The target is the XisI protein from Spirosoma, or possibly one domain of it. The site spans helices, strands and loops, mixing hydrophobic side chains with polar ones, and the binder is a 123-residue nanobody.

Target sequence: MDTKITTYSAIVTQWLDEFVTRMNGGRSSEYELIADETHHHYQVIRTGWRKDVFEYNVVFHFQIKPTGKVWLLVNNTDILVTDDLIERGIPALDIVIGFLPEFMRSYSGFAVA

Starting nanobody: QVQLVETGGGLVQAGGSLRLSCVASGGDITNYVFGWFRQAPGKERDFVAGIIWNNGQTYYQDSVKGRFTISRDNAKNTVYLQMNSLKPEDTAVYYCKAVLPYPSGDDEDYDVWGRGTLVTVSS

Computed backbone of the complex, before any changes:
Amino acid sequence: MDTKITTYSAIVTQWLDEFVTRMNGGRSSEYELIADETHHHYQVIRTGWRKDVFEYNVVFHFQIKPTGKVWLLVNNTDILVTDDLIERGIPALDIVIGFLPEFMRSYSGFAVA
Amino acid sequence: QVQLVETGGGLVQAGGSLRLSCVASGGDITNYVFGWFRQAPGKERDFVAGIIWNNGQTYYQDSVKGRFTISRDNAKNTVYLQMNSLKPEDTAVYYCKAVLPYPSGDDEDYDVWGRGTLVTVSS
Repeated sequence: MDTKITTYSAIVTQWLDEFVTRMNGGRSSEYELIADETHHHYQVIRTGWRKDVFEYNVVFHFQIKPTGKVWLLVNNTDILVTDDLIERGIPALDIVIGFLPEFMRSYSGFAVA
Repeated sequence: QVQLVETGGGLVQAGGSLRLSCVASGGDITNYVFGWFRQAPGKERDFVAGIIWNNGQTYYQDSVKGRFTISRDNAKNTVYLQMNSLKPEDTAVYYCKAVLPYPSGDDEDYDVWGRGTLVTVSS
């Protein structure tokens, strides 16, 4: 098993679990972590009613690719999650802002792919 | 369908400043990534600066870093490019681009360009 993938999976999963706990406040299950440890996809989803609108959103989606790089595929928040990941030990060159168009990635300070 | 309109171009002396605006309309832009590009005569369009709408994170081409600032105003659905210390080589038509990173299967406007605004920097 690739030690990098195992380490980064633990960091991402812990960060997402802390986010879910904080957002639910111990009183709800509106936010949920969904993890696929086989293909290393880690999501937080949110479901709930806002007036007459049923909300169903992917809040975060990470994928850890076989290269060991952490791809941020979805961030539907204003949180700079990549700063937190760096602080927790994932080097910037092992992070890809995957929703960022390729023409911007080389200027991001993170990996291109 | 999201549409983009650029304004703020014009003639300015070297060392001067201009602010460009890109007003987005016709859809929810929360999940979009915006970029400014420029095209000088006879050249290809080059990336200038970009911004992630929902968190404000910005990116710059090296040649403009420290001189240009990209920003957005949530209330006005507008992306700005503040251009300071302008040089004659900044002369170009400036284009705003919006990209929807997570398009649906029927999303026809996930890659949208404005019509451009001309910036001329005289020496």

Numbering is sequential along each chain and follows no antibody scheme. At the start, the nanobody's CDR loops meet target residues between V74 and L80 and between F99 and S108, while its framework rests on target F103, M104 and Y107. All structures and binding effects here are computed, not measured.

The thing to know about V33A+G35N+N54G is that it greatly weakens the predicted interaction. In CDR1, V33 rests on target P101 and M104 and G35 grazes M104, while N54 in CDR2 hydrogen-bonds to the backbone of target N75. The mutant cannot be placed reliably, so lost packing, crowding and a floppier loop all remain possible causes. The starting sequence stays the working design.

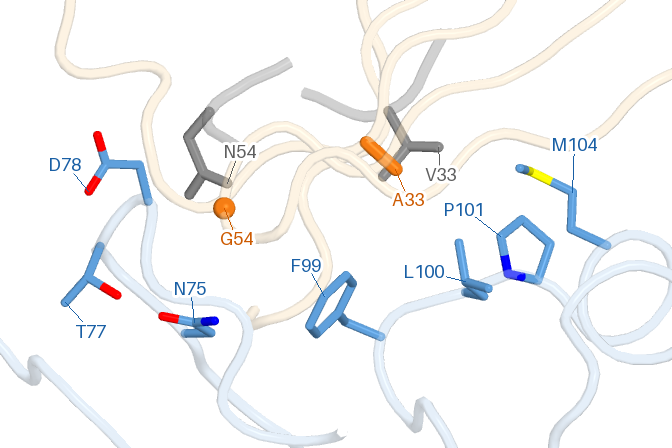
N54G and V33A near target N75, P101 and M104, with old side chains gray, new ones orange and target residues blue. These views use one predicted model apiece and draw its polar contacts as dashes; the text goes by what most predictions agree on, which may be fewer bonds.

Basically, N54L pushes predicted binding upward. Leucine gives up the hydrogen bond to target N75 and lies against N76, T77 and D78, suggesting that packing along this polar loop is worth more than that bond. This mutant becomes the working design.

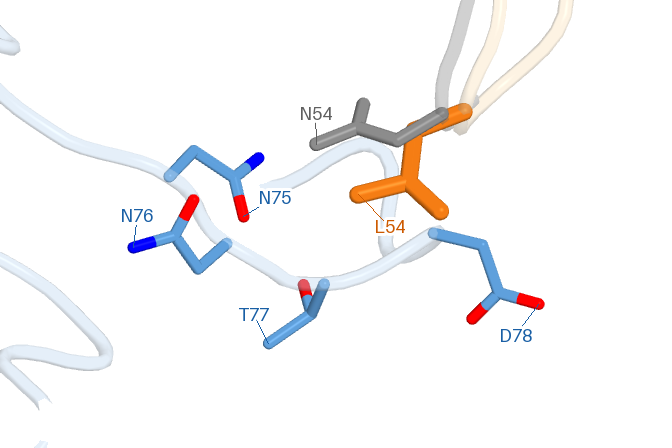
N54L beside target N75, N76, T77 and D78.

Now, when it comes to F34L+Y59L, modelled binding gets better. CDR1 position 34 loses its faint touch on target M104. In CDR2, L59 keeps tyrosine's contacts with target L100, Y107 and S108 and adds M104. Binder Q57 gains a hydrogen bond to target T82, and binder Y60 a backbone-to-backbone one with target Y107, though packing on target P101 and D78 thins. The smaller leucine may let CDR2 settle closer, but this mutant cannot separate the replacements. Both are kept.

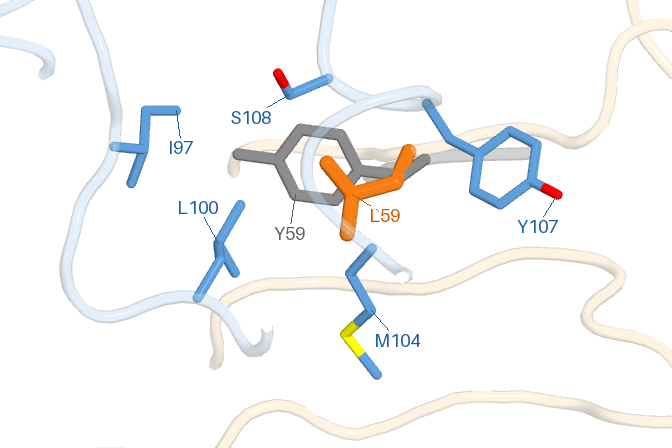
Y59L among target L100, M104, Y107 and S108.

Predicted binding after N31I+I52T+P101A: sharply reduced. Beforehand, binder N31 brushes target N76, binder I52 covers target F99 and L100, and binder P101 also meets F99. No dependable pose emerges afterward. A smaller, polar threonine plausibly suits that hydrophobic patch poorly, but any of the three could be responsible, and none is kept.

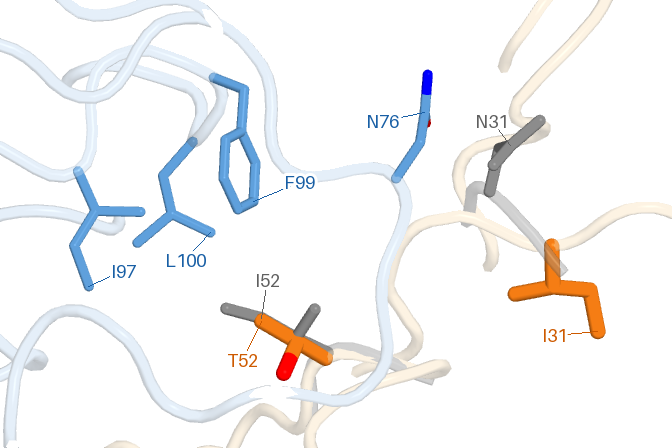
I52T and N31I, laid onto the earlier pose, near target N76, F99 and L100.

The thing to know about N31P+N55F+V99I is that it is expected to weaken binding severely. P31 makes no lasting contact. F55 adds target N75 and F99 to asparagine's D78 and L80, and I99 in CDR3 adds target M104 to valine's P101. However, binder V33 leaves target L100, binder L54 leaves target T77, and binder Q57 moves its hydrogen bond from target T82 to the S108 backbone. Extra bulk may displace neighbors, or proline may distort CDR1. The mutant is dropped.

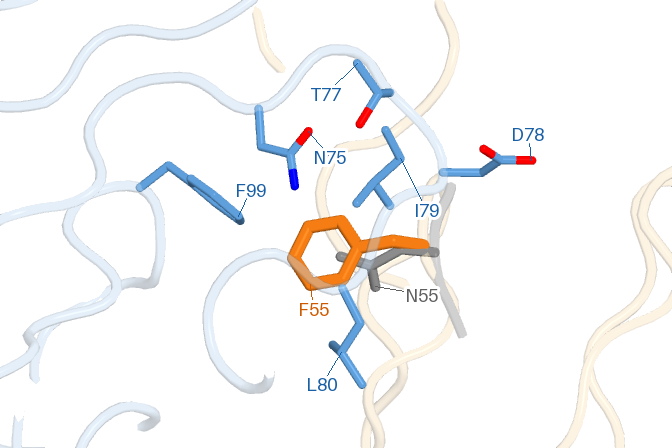
N55F beside target N75, D78, L80 and F99.

Basically, N31T+N55T+V99Y moves computed binding up. Each new residue keeps its predecessor's target partners: T31 skims N76, T55 sits on D78 and L80, and Y99 on P101. Binder Y60 even loses its backbone bond to target Y107, so the contacts do not explain the gain. All three join the working design.

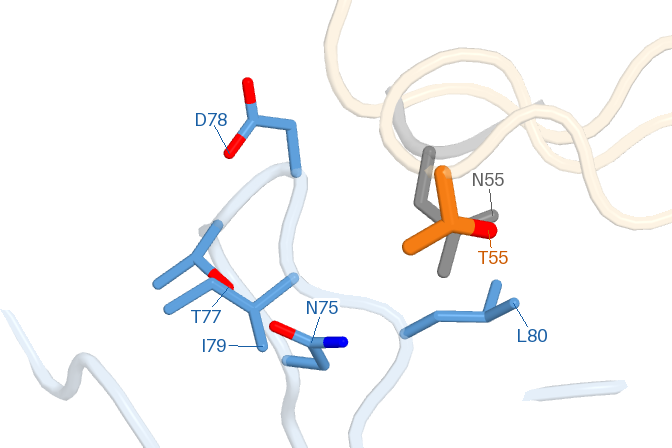
N55T beside target D78 and L80.

Now, with T55I+Q57L+L59W, predicted binding gets much worse. I55 holds target D78 but loses L80. L57 still touches target L80, but its side chain cannot hydrogen-bond to T82. W59 adds target L100 and M104 to leucine's current partners, Y107 and S108. The missing bond and the bulky ring are both suspects, and the working design stands.

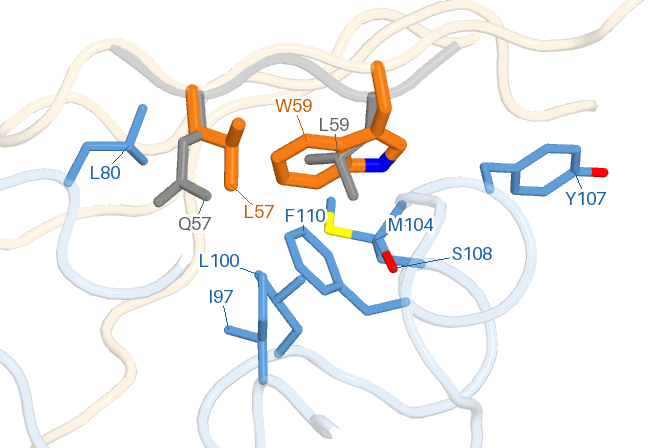
L59W and Q57L near target L80, L100, M104 and Y107.

Modelled binding after P103Y: essentially unchanged. Neither proline nor tyrosine at this CDR3 position steadily touches the target, which probably explains the indifference. Proline stays.

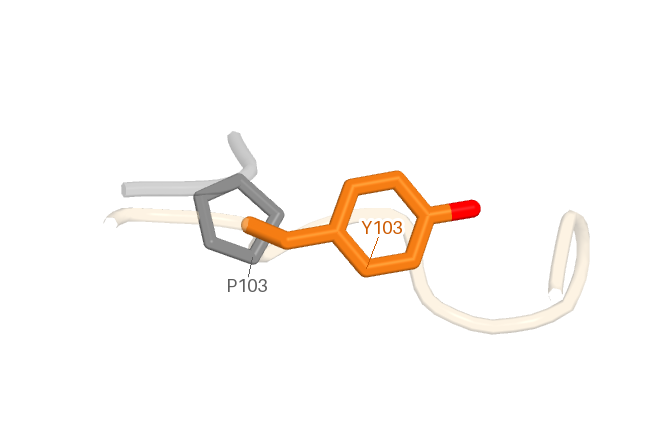
P103Y, with no target residue close enough to draw.

The thing to know about Y99F is that it leaves the predicted interaction about the same. Without its hydroxyl, the ring touches target F103 and M104 as well as P101. The hydroxyl seems dispensable, yet the wider contact brings no evident benefit, and tyrosine stays.

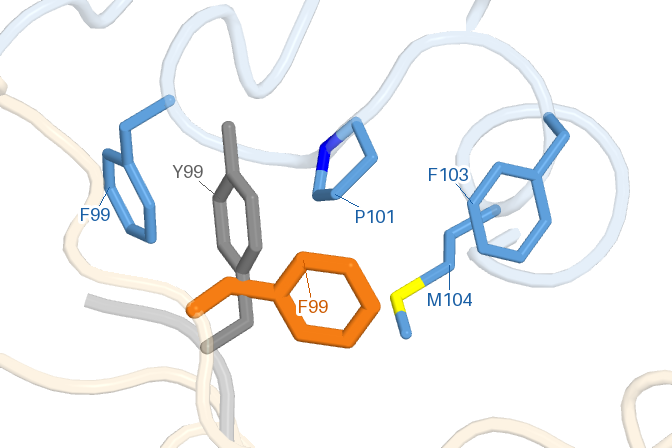
Y99F against target P101, F103 and M104.

Basically, L59R pushes expected binding far downward. Leucine lies against target Y107 and S108, whereas the arginine mutant has no trustworthy placement and is discarded. A long, charged side chain is probably hard to accommodate beside this largely hydrophobic surface.

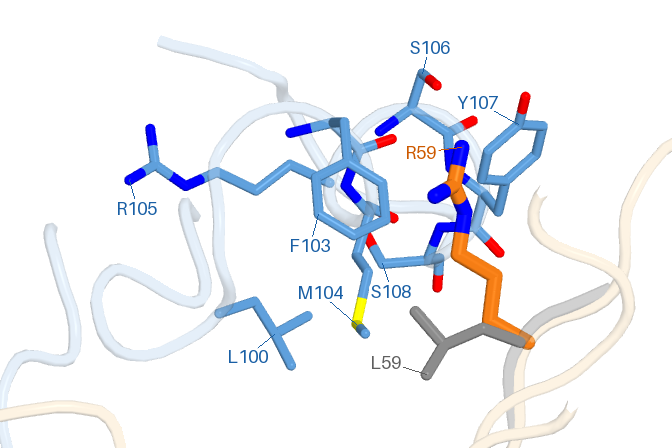
L59R, laid onto the earlier pose, near target M104, Y107 and S108.

Now, when it comes to Y102N, computed binding stays roughly where it was. This CDR3 tyrosine contacts target V74, N76 and F99 and hydrogen-bonds to the N75 backbone, while asparagine only grazes target L73 and V74. The contacts do not explain why that loss costs so little. Y102 is retained.

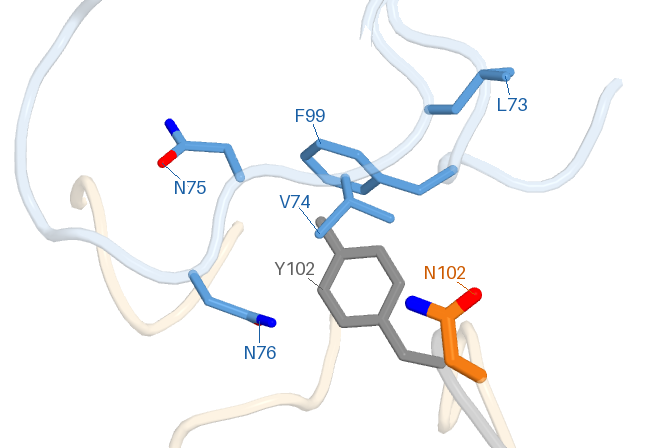
Y102N near target L73, V74, N75, N76 and F99.

Predicted binding after P101V: about the same. Proline and valine both rest on target F99, so either small nonpolar side chain appears to serve. The working design keeps proline.

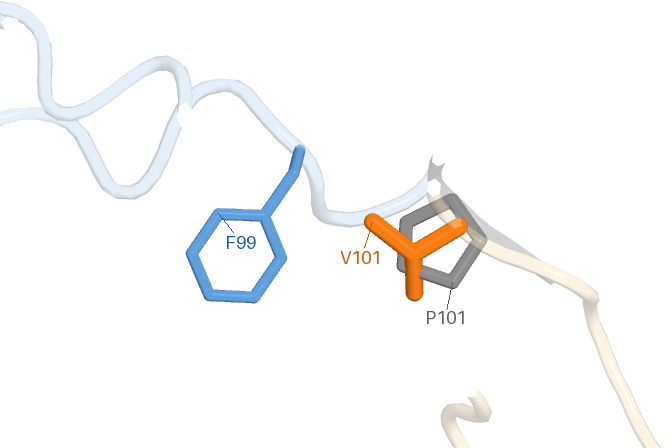
P101V against target F99.

The thing to know about T31S is that it makes no real difference to the modelled interaction. Threonine only skims target N76 and serine makes no stable contact, so there is presumably little to lose. Threonine remains.

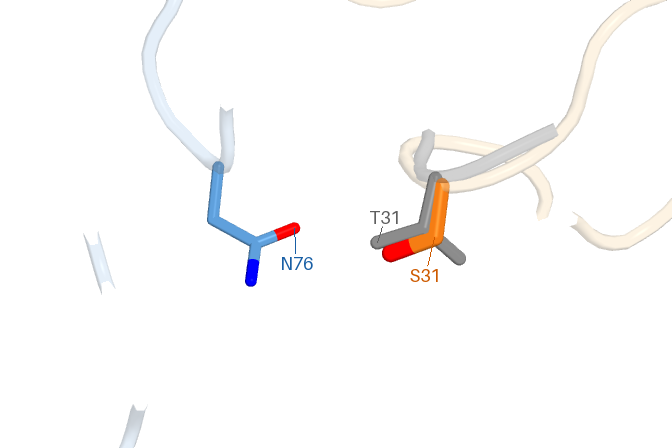
T31S near target N76.

Basically, L59Y pushes predicted binding downward. The restored tyrosine reaches target L100 and M104 in addition to Y107 and S108, but binder Q57 loses its hydrogen bond to target T82. This lone reversal supports a role for leucine in the earlier F34L+Y59L gain, perhaps because a large ring shifts the neighboring part of CDR2. Leucine stays.

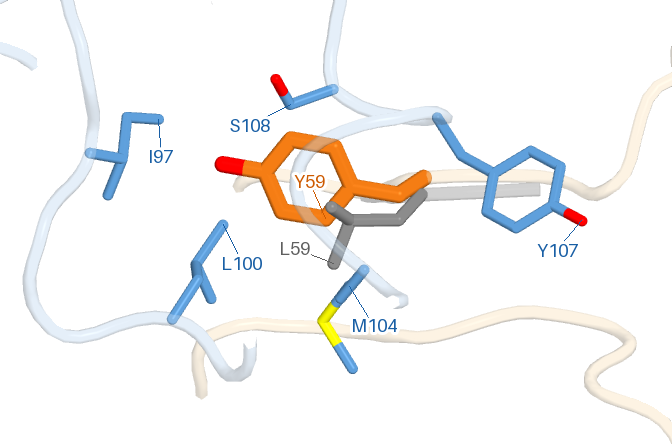
L59Y among target L100, M104, Y107 and S108.

Now, with L54N+T55N+L59Y, computed binding gets far worse. N54 trades packing on target N76 and T77 for hydrogen bonds to the backbone of N75 and T77, while N55 keeps target D78 and L80. Y59 again spreads onto target L100 and M104, and binder Q57 again loses target T82. The drop exceeds that of L59Y alone, suggesting a further cost from one or both asparagines. Nothing is carried forward.

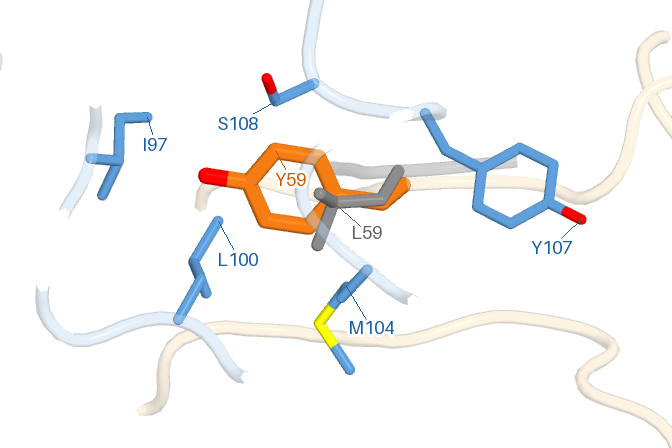
L59Y in the triple mutant, near target L100, M104, Y107 and S108.

Expected binding after Y99F+P103Y: little changed. Binder F99 again adds target F103 and M104 to P101, and binder position 103 still has no steady partner. Binder Y102 loses its hold on target N75 and F99, another hint that those contacts are dispensable. Neither replacement is adopted.

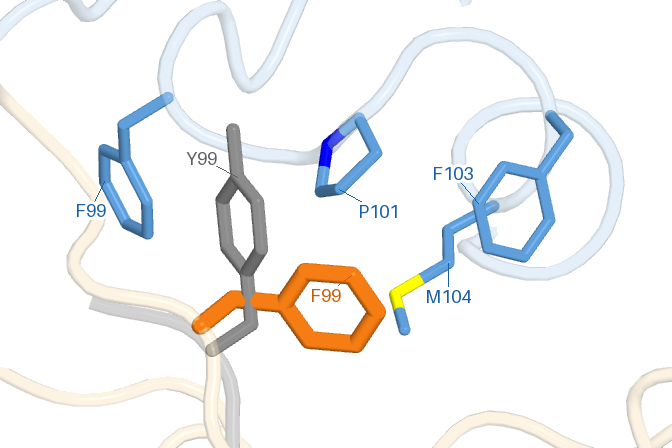
Y99F in the double mutant, against target P101, F103 and M104.

The best design overall is N31T+F34L+N54L+N55T+Y59L+V99Y. It is predicted to bind far better than the start, with a confidently modelled interface.

Final sequence: QVQLVETGGGLVQAGGSLRLSCVASGGDITTYVLGWFRQAPGKERDFVAGIIWLTGQTLYQDSVKGRFTISRDNAKNTVYLQMNSLKPEDTAVYYCKAYLPYPSGDDEDYDVWGRGTLVTVSS

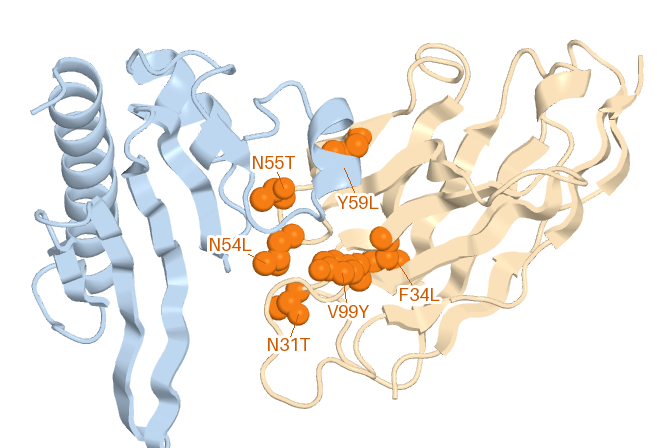
The final complex, with the target pale blue, the binder pale orange and side chains that differ from the start as orange spheres.

For this target, the predictions favor a hydrophobic footprint with a closely fitted CDR2. Binder V33, I52, F37 and F47 together cover target F99, L100, F103, M104 and Y107, although none is tested alone. The clearest preferences are leucine at binder position 54, along target N76 and T77, and leucine at 59, against target Y107 and S108. Glutamine at binder 57 looks worth keeping, since several poorer mutants lose its hydrogen bond to target T82. Threonines at binder 31 and 55 and an aromatic ring at 99 are supported only as a group, while binder 101, 102 and 103 each tolerate the single replacement tried.

The predictions disfavor arginine or tyrosine at binder 59 and asparagine at 54. Less certainly, because the evidence comes from combined replacements, they discourage shrinking binder 33 or 52, larger hydrophobic residues at 55, and tryptophan at 59. Touching more of the target does not by itself improve predicted binding, especially when neighboring residues lose their own contacts.